Antibody Fv variants against an Asgard PRC-barrel protein

The target is a PRC-barrel domain-containing protein from the Asgard group, possibly a single domain of it.

Target sequence: MSKVTPDMLKNKEVFDSTGVKVGKIHDVVREQYKRISADFLEVQLIKRVNLGPKIIVKVRTRDAELMEDGSVKVKFTKDELKTMLKEQELQKHPPTI

Starting Fv, numbered sequentially along each chain: VH: EVKLLESGPGLVQPSQTLSLTCTVSGFSLTSYVVSWVRQPPGKGLEWIAAISSGGSTEYNSALKSRLSINRDTSKSQVFLKMNSLQTEDTAIYFCTRLNDSQALDYWGPGTMVTVSS VL: DIQMTQSPPSLSASLGDKVTITCQASQDSLVFMAWYQQKPGKAPRQLIRYDEILELGTPSRFSGSGSGRDFSFSISNVASEDIASYYCLQVYDPLTFGAGTKLEIK

Predicted structure:
Amino acid sequence: MSKVTPDMLKNKEVFDSTGVKVGKIHDVVREQYKRISADFLEVQLIKRVNLGPKIIVKVRTRDAELMEDGSVKVKFTKDELKTMLKEQELQKHPPTI
Amino acid sequence: EVKLLESGPGLVQPSQTLSLTCTVSGFSLTSYVVSWVRQPPGKGLEWIAAISSGGSTEYNSALKSRLSINRDTSKSQVFLKMNSLQTEDTAIYFCTRLNDSQALDYWGPGTMVTVSS
Amino acid sequence: DIQMTQSPPSLSASLGDKVTITCQASQDSLVFMAWYQQKPGKAPRQLIRYDEILELGTPSRFSGSGSGRDFSFSISNVASEDIASYYCLQVYDPLTFGAGTKLEIK
């Protein structure tokens, strides 16, 4: 496929680097025209119950691979994804006062 | 200002049904999850039920058969019912809000419920 | 439901001590830990979200960490206002508190 769009990736299952299912694609931010080159995948992490807002971690598209079965594998472990989320949360809400 | 306030019967007898109301202000029930948490005297916190912003319900699995949670979004009220009360259900009952960081950020002052013959 | 094993159930500390409380989840999860303080007769107050991020108004002597199933919470330079019970909370499946830790100052 010469072009991958956000709609083609939405809701695809996401696996960590060890093969553990960690969530699904929520959205894709693309930078390059007509190529799979989105800067970030918004990965919605699994929760067992549908309470509260979605937990979204951003992963660079270069750190992910589209698998033959249509799932997405990221090069980070589950624990690394949690660390990335904490870092991203601090950037949104830096400690002030 | 976000506020939650519980109201309930105070004293009830075993086998009766508990009915609690949480009245909220400063936010919409359609935007936030509201949860019930109880605390027996001298003991720890126990989550019991929640209703999501979309109206989905979840219950503590050990209590689920006796619980019902619902709401009236136009009145900013959340209701909890618990059937077949026993003395072990004596507790302070809190309503609280689950925020967008997956944490219970605002709590009511709690209402004491005593189950005694 | 995920069970939380919180230790110790009580602590006695001197002013200025560092104390550490732990919570272990019954299974590895993607959910983050929150930590709550409850002073006698009061509703709980959230201190920490996402394992280690301090809420607004939480003094910097409070800290948290977590990896896998193991989470910890520490108070450095314990002060008299820290007399309280402390609880961990997970919201992944669905919500489970640890049993609590009562901190007393001797």
């Amino acid at each position: 496929m010469s072009k991958v769009t956000p709609d083609m990736l939405k809701n695809k299952e996401v696996f960590d680097s060890t093969g553990v299912k960690v969530g699904k694609i929520h959205d894709v931010v693309r930078e390059q025209y007509k190529r799979i080159s989105a800067d970030f995948l918004e990965v919605q992490l699994i929760k067992r119950v549908n309470l509260g807002p979605k937990i979204i971690v951003k992963v660079r598209t270069r750190d992910a691979e589209l698998m033959e079965d249509g799932s997405v594998k990221v090069k980070f472990t589950k624990d690394e994804l949690k660390t990335m989320l904490k870092e991203q949360e601090l950037q949104k809400h830096p400690p002030t006062i | 200002e976000v506020k939650l306030l519980e109201s309930g019967p105070g004293l009830v007898q075993p086998s009766q049904t508990l009915s609690l109301t949480c009245t909220v202000s400063g936010f919409s029930l359609t935007s936030y999850v509201v949860s019930w948490v109880r605390q027996p005297p001298g003991k720890g916190l126990e989550w019991i039920a929640a209703i999501s912003s979309g109206g989905s319900t979840e219950y503590n699995s050990a209590l689920k058969s006796r619980l019902s949670i619902n709401r009236d979004t136009s009145k900013s009220q959340v209701f909890l019912k618990m059937n077949s009360l026993q003395t072990e259900d004596t507790a302070i009952y809190f309503c609280t809000r689950l925020n967008d960081s997956q944490a219970l950020d605002y709590w009511g002052p709690g209402t004491m419920v005593t189950v005694s013959s | 439901d995920i069970q939380m094993t919180q230790s110790p159930p009580s602590l006695s500390a001197s002013l200025g001590d560092k104390v550490t409380i732990t919570c272990q989840a019954s299974q590895d999860s993607l959910v983050f830990m929150a930590w709550y303080q409850q002073k006698p007769g009061k509703a709980p107050r959230q201190l920490i979200r996402y394992d280690e991020i301090l809420e607004l108004g939480t003094p910097s002597r409070f800290s948290g960490s977590g990896s896998g199933r193991d989470f910890s919470f520490s108070i450095s330079n314990v002060a008299s206002e820290d007399i309280a019970s402390y609880y961990c909370l997970q919201v992944y499946d669905p919500l489970t508190f640890g049993a609590g830790t009562k901190l007393e100052i001797k």

All structures and binding effects here are computed predictions, not measurements.

1. Assess whether the variant with VL D51E and I53H, both in CDR-L2, is likely to gain or lose affinity. Result: Likely to lose affinity. VL E51 forms salt bridges with target K82 and K86 but lacks the aspartate's packing against K86. VL H53 keeps the isoleucine's contact with target L90 and gives up E89. Elsewhere, VL R49 gains a hydrogen bond to the target H93 backbone, while VH Q102, VL L30 and VL Y50 lose contacts. Poorer packing may outweigh the added charge pairing. The starting design remains the parent sequence.

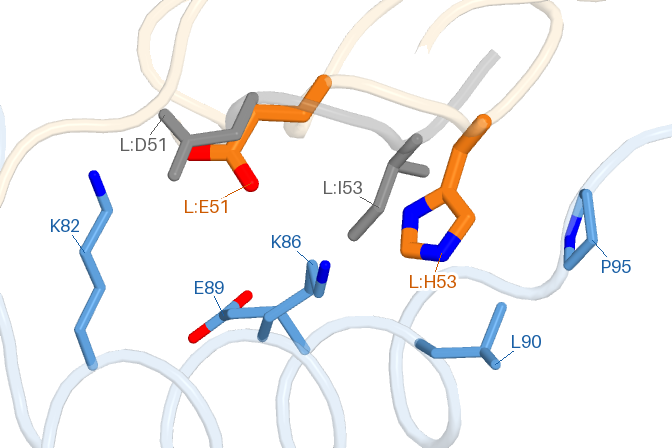
VL D51E and I53H with target K82, K86, E89 and L90, showing old side chains in gray, new ones in orange and target residues in blue. In every panel, a dashed line is a polar contact in that particular model; the description keeps to bonds found in a majority of the models.

2. Does the variant with VL Y50F (CDR-L2) and Y92F (CDR-L3) weaken or strengthen the predicted association? Result: It does neither, and the parent stays. VL F50 lies against target L85 and E89 as the tyrosine does, suggesting that the hydroxyl matters little. VL F92 keeps target K47 and reaches I55, but loses I46 and R48, including the backbone hydrogen bond. These exchanges may roughly cancel.

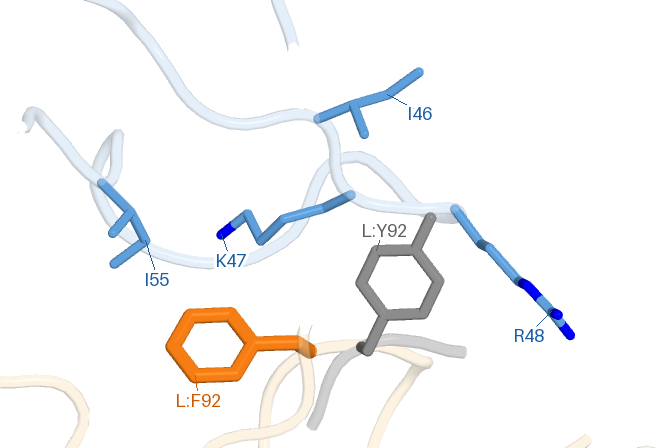
VL Y92F with target I46, K47, R48 and I55.

3. If the parent sequence acquires VL D51P in CDR-L2, which way would binding move? Result: Far downward, most likely, so the mutation is dropped. VL D51 rests against target K86 and forms a salt bridge with it. Proline cannot pair with that charge and may also distort the CDR. The variant has no reliable modelled pose, so these causes cannot be separated.

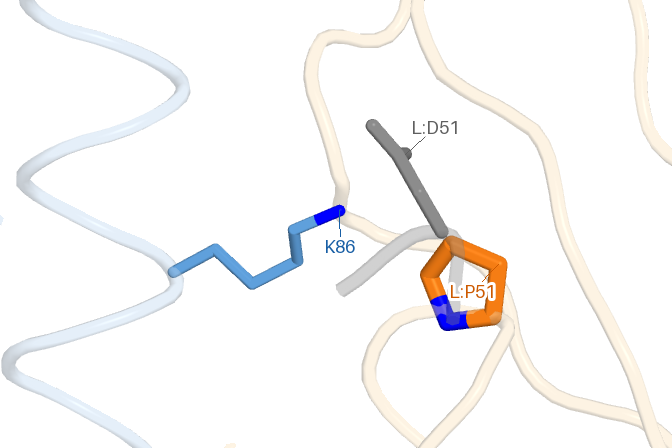
VL D51P with target K86.

4. Is VL L95F, in CDR-L3, bad news for predicted binding? Result: No, it is good news. The leucine only grazes target L51, whereas the larger phenylalanine packs against it. This target loop residue already meets VH V33, A50 and E58, so the ring probably completes a largely hydrophobic pocket around it. VL L95F joins the parent sequence.

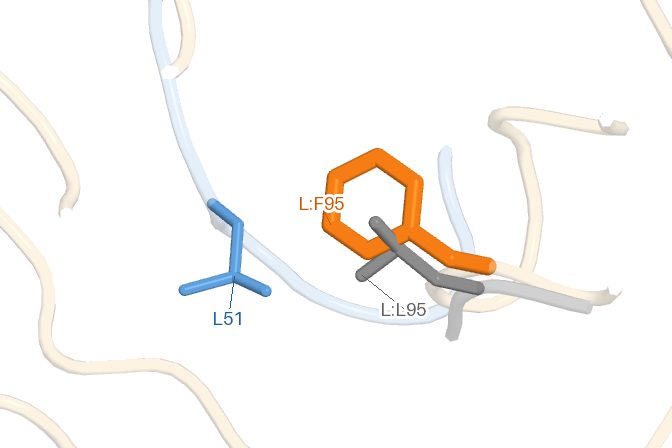
VL L95F with target L51.

5. Indicate whether VL E52D, in CDR-L2, is expected to raise, lower or preserve binding. Result: It is expected to lower it, and VL E52 stays. Both acids form a salt bridge with target K86, but only glutamate also packs against it. Aspartate is one methylene shorter, so the loss suggests that reach matters here as well as charge.

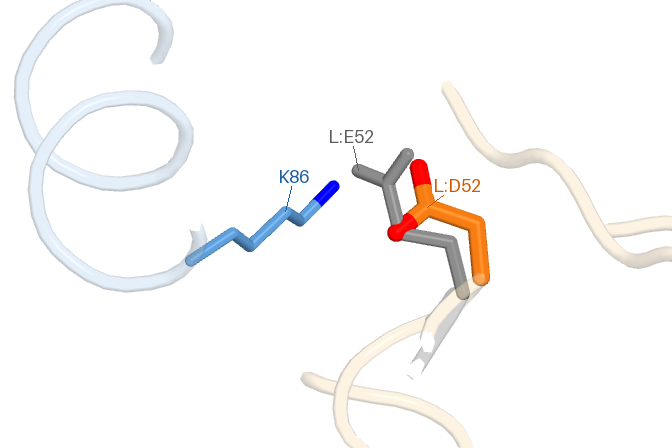
VL E52D with target K86.

6. Assess the likely affinity of a variant combining VH D100Y and Q102A (CDR-H3), VL R49H (framework) and VL P94L (CDR-L3). Result: Likely to lose affinity, so none is kept. VH Q102 hydrogen-bonds to target K47 and the P53 backbone and packs against I55, whereas alanine merely brushes P53. VH Y100 makes only glancing contacts, VL H49 loses a faint one with target H93, and VL L94 meets target V49 as the proline does. The lost hydrogen bonds are a plausible cause, though no mutation is isolated.

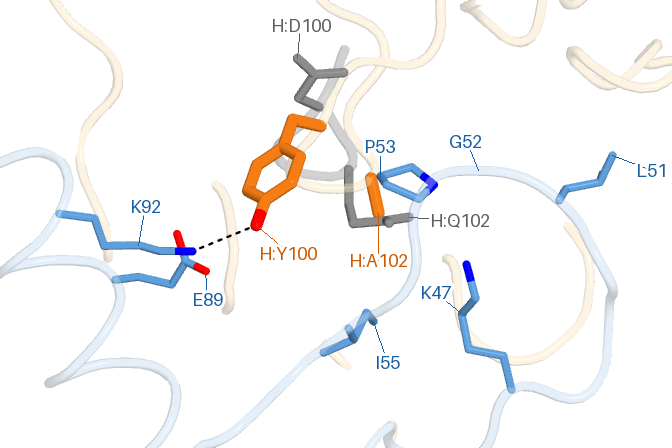
VH Q102A and D100Y with target K47, P53, I55 and E89.

7. Do VH Q102E (CDR-H3) and VL Y50E (CDR-L2) together weaken or strengthen the predicted association? Result: They weaken it greatly and are discarded. No dependable pose emerges, so the explanation rests on the parent. Glutamate at VH 102 cannot donate a hydrogen bond to the target P53 backbone as an amide can. At VL 50, it replaces a ring lying on target L85 and E89 with a charge that E89 could repel.

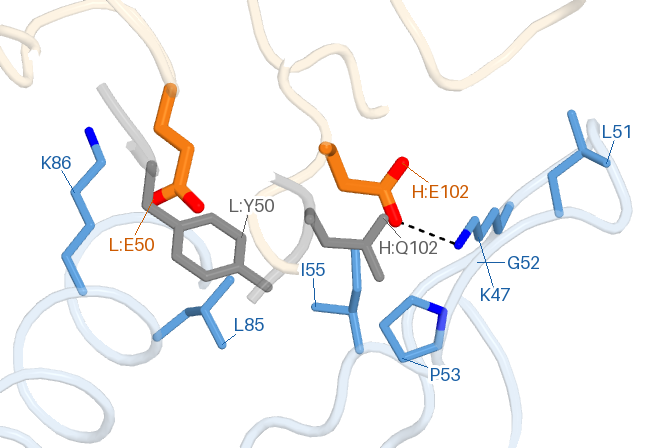
VH Q102E and VL Y50E with target K47, P53, I55 and L85.

8. If the parent sequence acquires VH L98R (CDR-H3) and VL I53V (CDR-L2), which way would binding move? Result: Sharply downward, most likely, and the parent is unchanged. VH L98 sits just within reach of target L51 and G52, where a long, charged arginine may fit badly. Valine shortens VL I53, which in the parent leans on target K86 and L90. The variant cannot be placed with confidence, and either mutation could contribute.

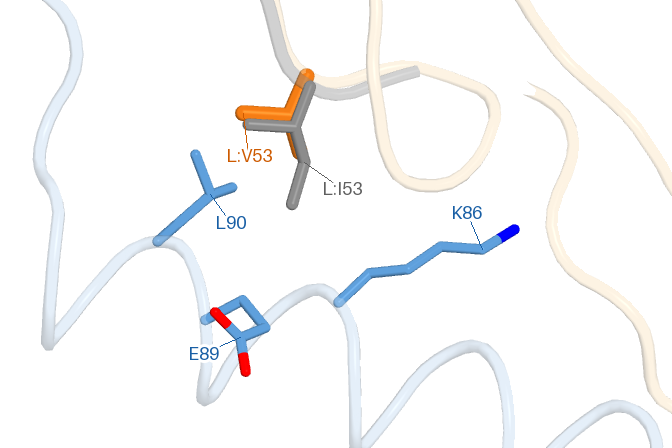
VL I53V with target K86, E89 and L90, the variant laid onto the parent's pose.

9. Is the pairing of VH L98N (CDR-H3) with VL D28V (CDR-L1) bad news for predicted binding? Result: Yes, very bad news, and neither is adopted. Again the pose is uncertain. VL D28 holds target K78 through a salt bridge and a backbone hydrogen bond, and valine cannot supply the charge. Asparagine puts a polar group at VH 98, near target L51. Both replacements of VH L98 accompany large losses, but each comes with another mutation.

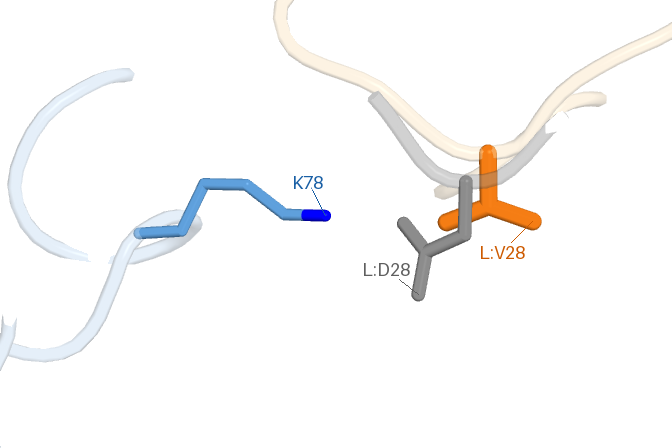
VL D28V with target K78.

10. Indicate whether VL I53T, in CDR-L2, is expected to raise, lower or preserve binding. Result: It is expected to lower it, so VL I53 stays. Isoleucine packs against K86 and L90 on the target helix, while threonine makes no lasting contact. Threonine is also β-branched but is smaller and more polar, which suggests that this position needs hydrophobic bulk.

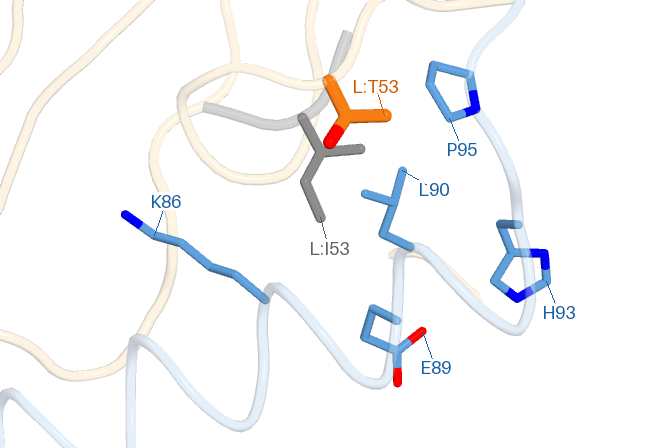
VL I53T with target K86, E89 and L90.

11. Assess whether the variant with VL Y50F and D51Y, both in CDR-L2, is likely to gain or lose affinity. Result: Likely to lose a great deal, and it is set aside. There is no trustworthy pose. VL F50 preserves the contacts with target L85 and E89 in variant 2, so suspicion falls on VL D51Y, which replaces a salt-bridge partner of target K86 with a bulky, uncharged ring.

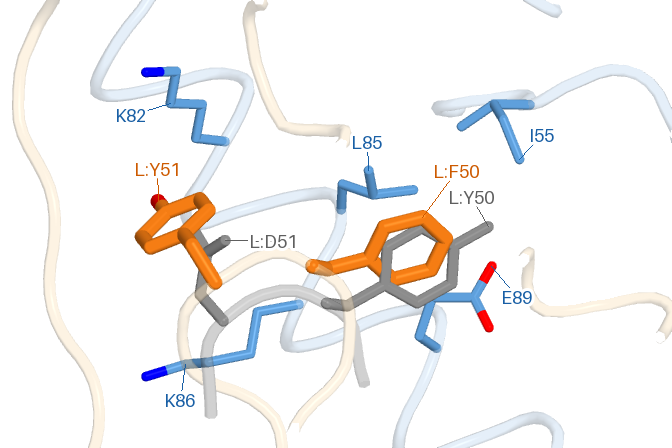
VL Y50F and D51Y with target K82, L85, K86 and E89.

12. Does VH A50E (CDR-H2), together with VL D51W, E52G and I53K (CDR-L2), weaken or strengthen the predicted association? Result: It weakens it greatly, and the parent stands. The model finds no convincing arrangement. The VL mutations remove the acids paired with target K86 and put a like charge beside it, in place of the isoleucine on L90. VH A50E brings a charge into the pocket for target L51. Any of these could be costly.

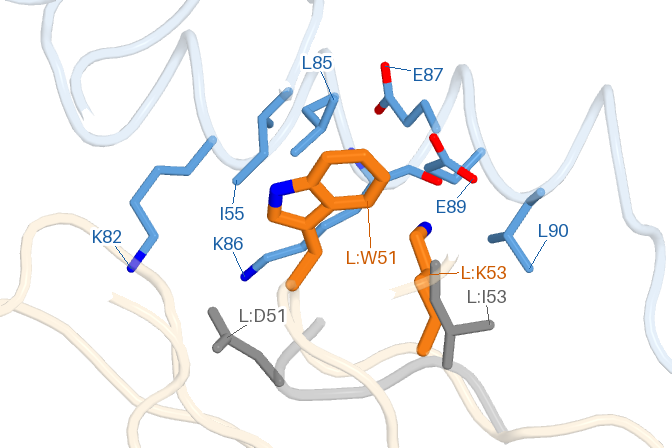
VL D51W and I53K with target K82, K86, E89 and L90, the variant laid onto the parent's pose.

13. If the parent sequence acquires VH N99S, Q102N and L104F (CDR-H3) plus VL Y92D (CDR-L3), which way would binding move? Result: Upward, most likely, and all are carried forward. VH N102 keeps the hydrogen bonds to target K47 and the P53 backbone, though it loses I55. VL D92 gives up the tyrosine's packing on target I46 and K47 but lies against R48 and hydrogen-bonds to its backbone. VH S99, like the asparagine, only skims target P53, VH 104 stays out of steady contact, and VH A50 loses target L51. An acid may suit this basic loop, but the contacts do not clearly explain the gain.

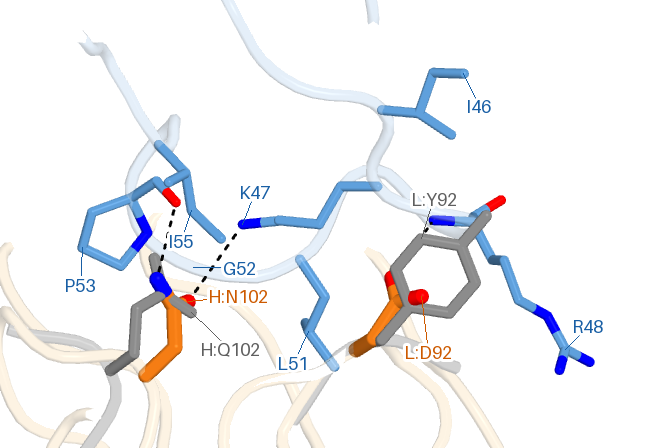
VH Q102N and VL Y92D with target I46, K47, R48, P53 and I55.

14. Are VL M33V (CDR-L1) and D93G (CDR-L3) bad news for predicted binding? Result: No, they are good news, and both enter the parent sequence. Neither residue at VL 33 has a steady target contact. VL D93 by now only grazes target R48, and glycine grazes R48 and V49. The added packing lies elsewhere: VH A50 regains target L51, VH N102 meets G52 and VL D92 meets K47. Glycine may let CDR-L3 settle closer, although VL V33 could also act indirectly.

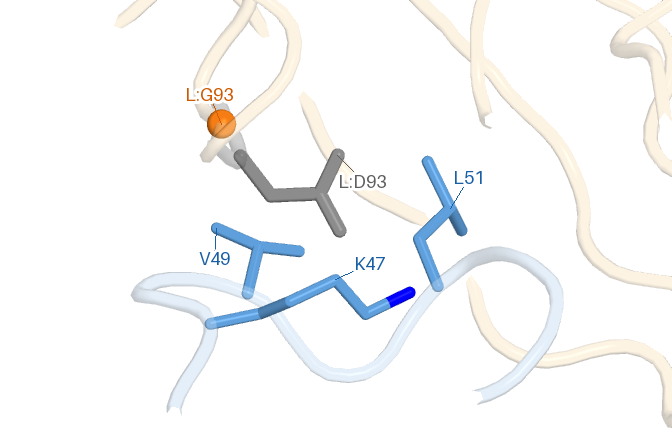
VL D93G with target K47, V49 and L51.

15. Indicate whether VH N102H (CDR-H3), with VL Y50W (CDR-L2) and VL D92Q and G93S (CDR-L3), is expected to raise, lower or preserve binding. Result: It is expected to lower it, so the parent is retained. VH H102 and VL W50 both reach target I55, VL S93 packs against R48, and VL E52 regains a salt bridge with K86. Yet VH H102 loses the hydrogen bond to target K47, and VL Q92 loses the aspartate's salt bridge with R48. VH A50, VL I2 and VL L30 also lose packing. The new contacts apparently do not repay these losses.

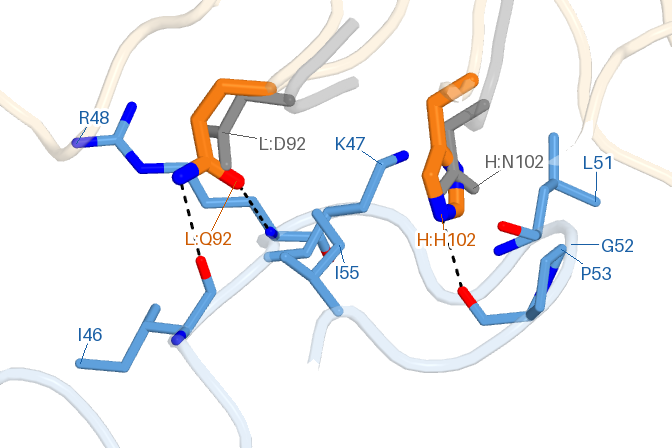
VH N102H and VL D92Q with target I46, K47, R48, P53 and I55.

16. Assess whether the VH D100E variant, in CDR-H3, is likely to gain or lose affinity. Result: Likely neither; affinity probably holds, and VH D100 stays. Both acids make only a glancing contact with target P53, so the extra length seems to find nothing useful.

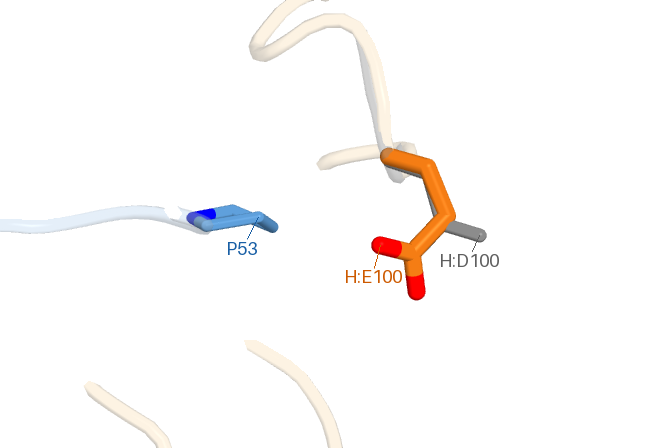
VH D100E with target P53.

The best design overall is variant 14, which carries VH N99S, Q102N and L104F with VL M33V, Y92D, D93G and L95F. Its predicted binding is far better than that of the starting design, and its interface is modelled with confidence.

Final sequence: VH: EVKLLESGPGLVQPSQTLSLTCTVSGFSLTSYVVSWVRQPPGKGLEWIAAISSGGSTEYNSALKSRLSINRDTSKSQVFLKMNSLQTEDTAIYFCTRLSDSNAFDYWGPGTMVTVSS VL: DIQMTQSPPSLSASLGDKVTITCQASQDSLVFVAWYQQKPGKAPRQLIRYDEILELGTPSRFSGSGSGRDFSFSISNVASEDIASYYCLQVDGPFTFGAGTKLEIK

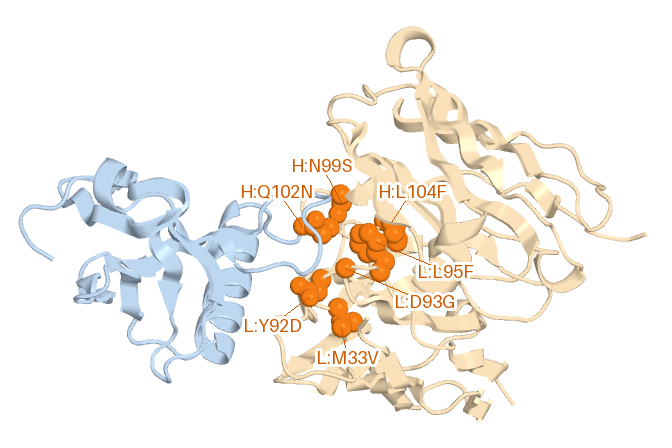
The final complex, with the target in pale blue, the binder in pale orange and side chains that differ from the start as orange spheres.

Along the target helix, the predictions favor acids facing lysines: VL D28 at K78, VL D51 at K82 and K86, and the longer VL E52 against K86. They also favor nonpolar packing beside those charges, with VL L30 and F32 spanning the helix and neighboring strands, tyrosine or phenylalanine at VL 50 on L85 and E89, and isoleucine at VL 53 on L90.

At the target loop from K47 to P53, they favor enclosing L51 with VL F95, VH V33 and VH A50. The best combination also has an amide at VH 102 bonding to K47 and the P53 backbone, an acid at VL 92 for R48, and glycine at VL 93, though these preferences come from grouped mutations.

The predictions argue against replacing VL D51, shortening VL E52, or making VL 53 smaller or polar. More tentatively, they discourage charged or polar substitutions around target L51, an acid at VL 50, and trading the polar bonds to target K47 and R48 for extra bulk.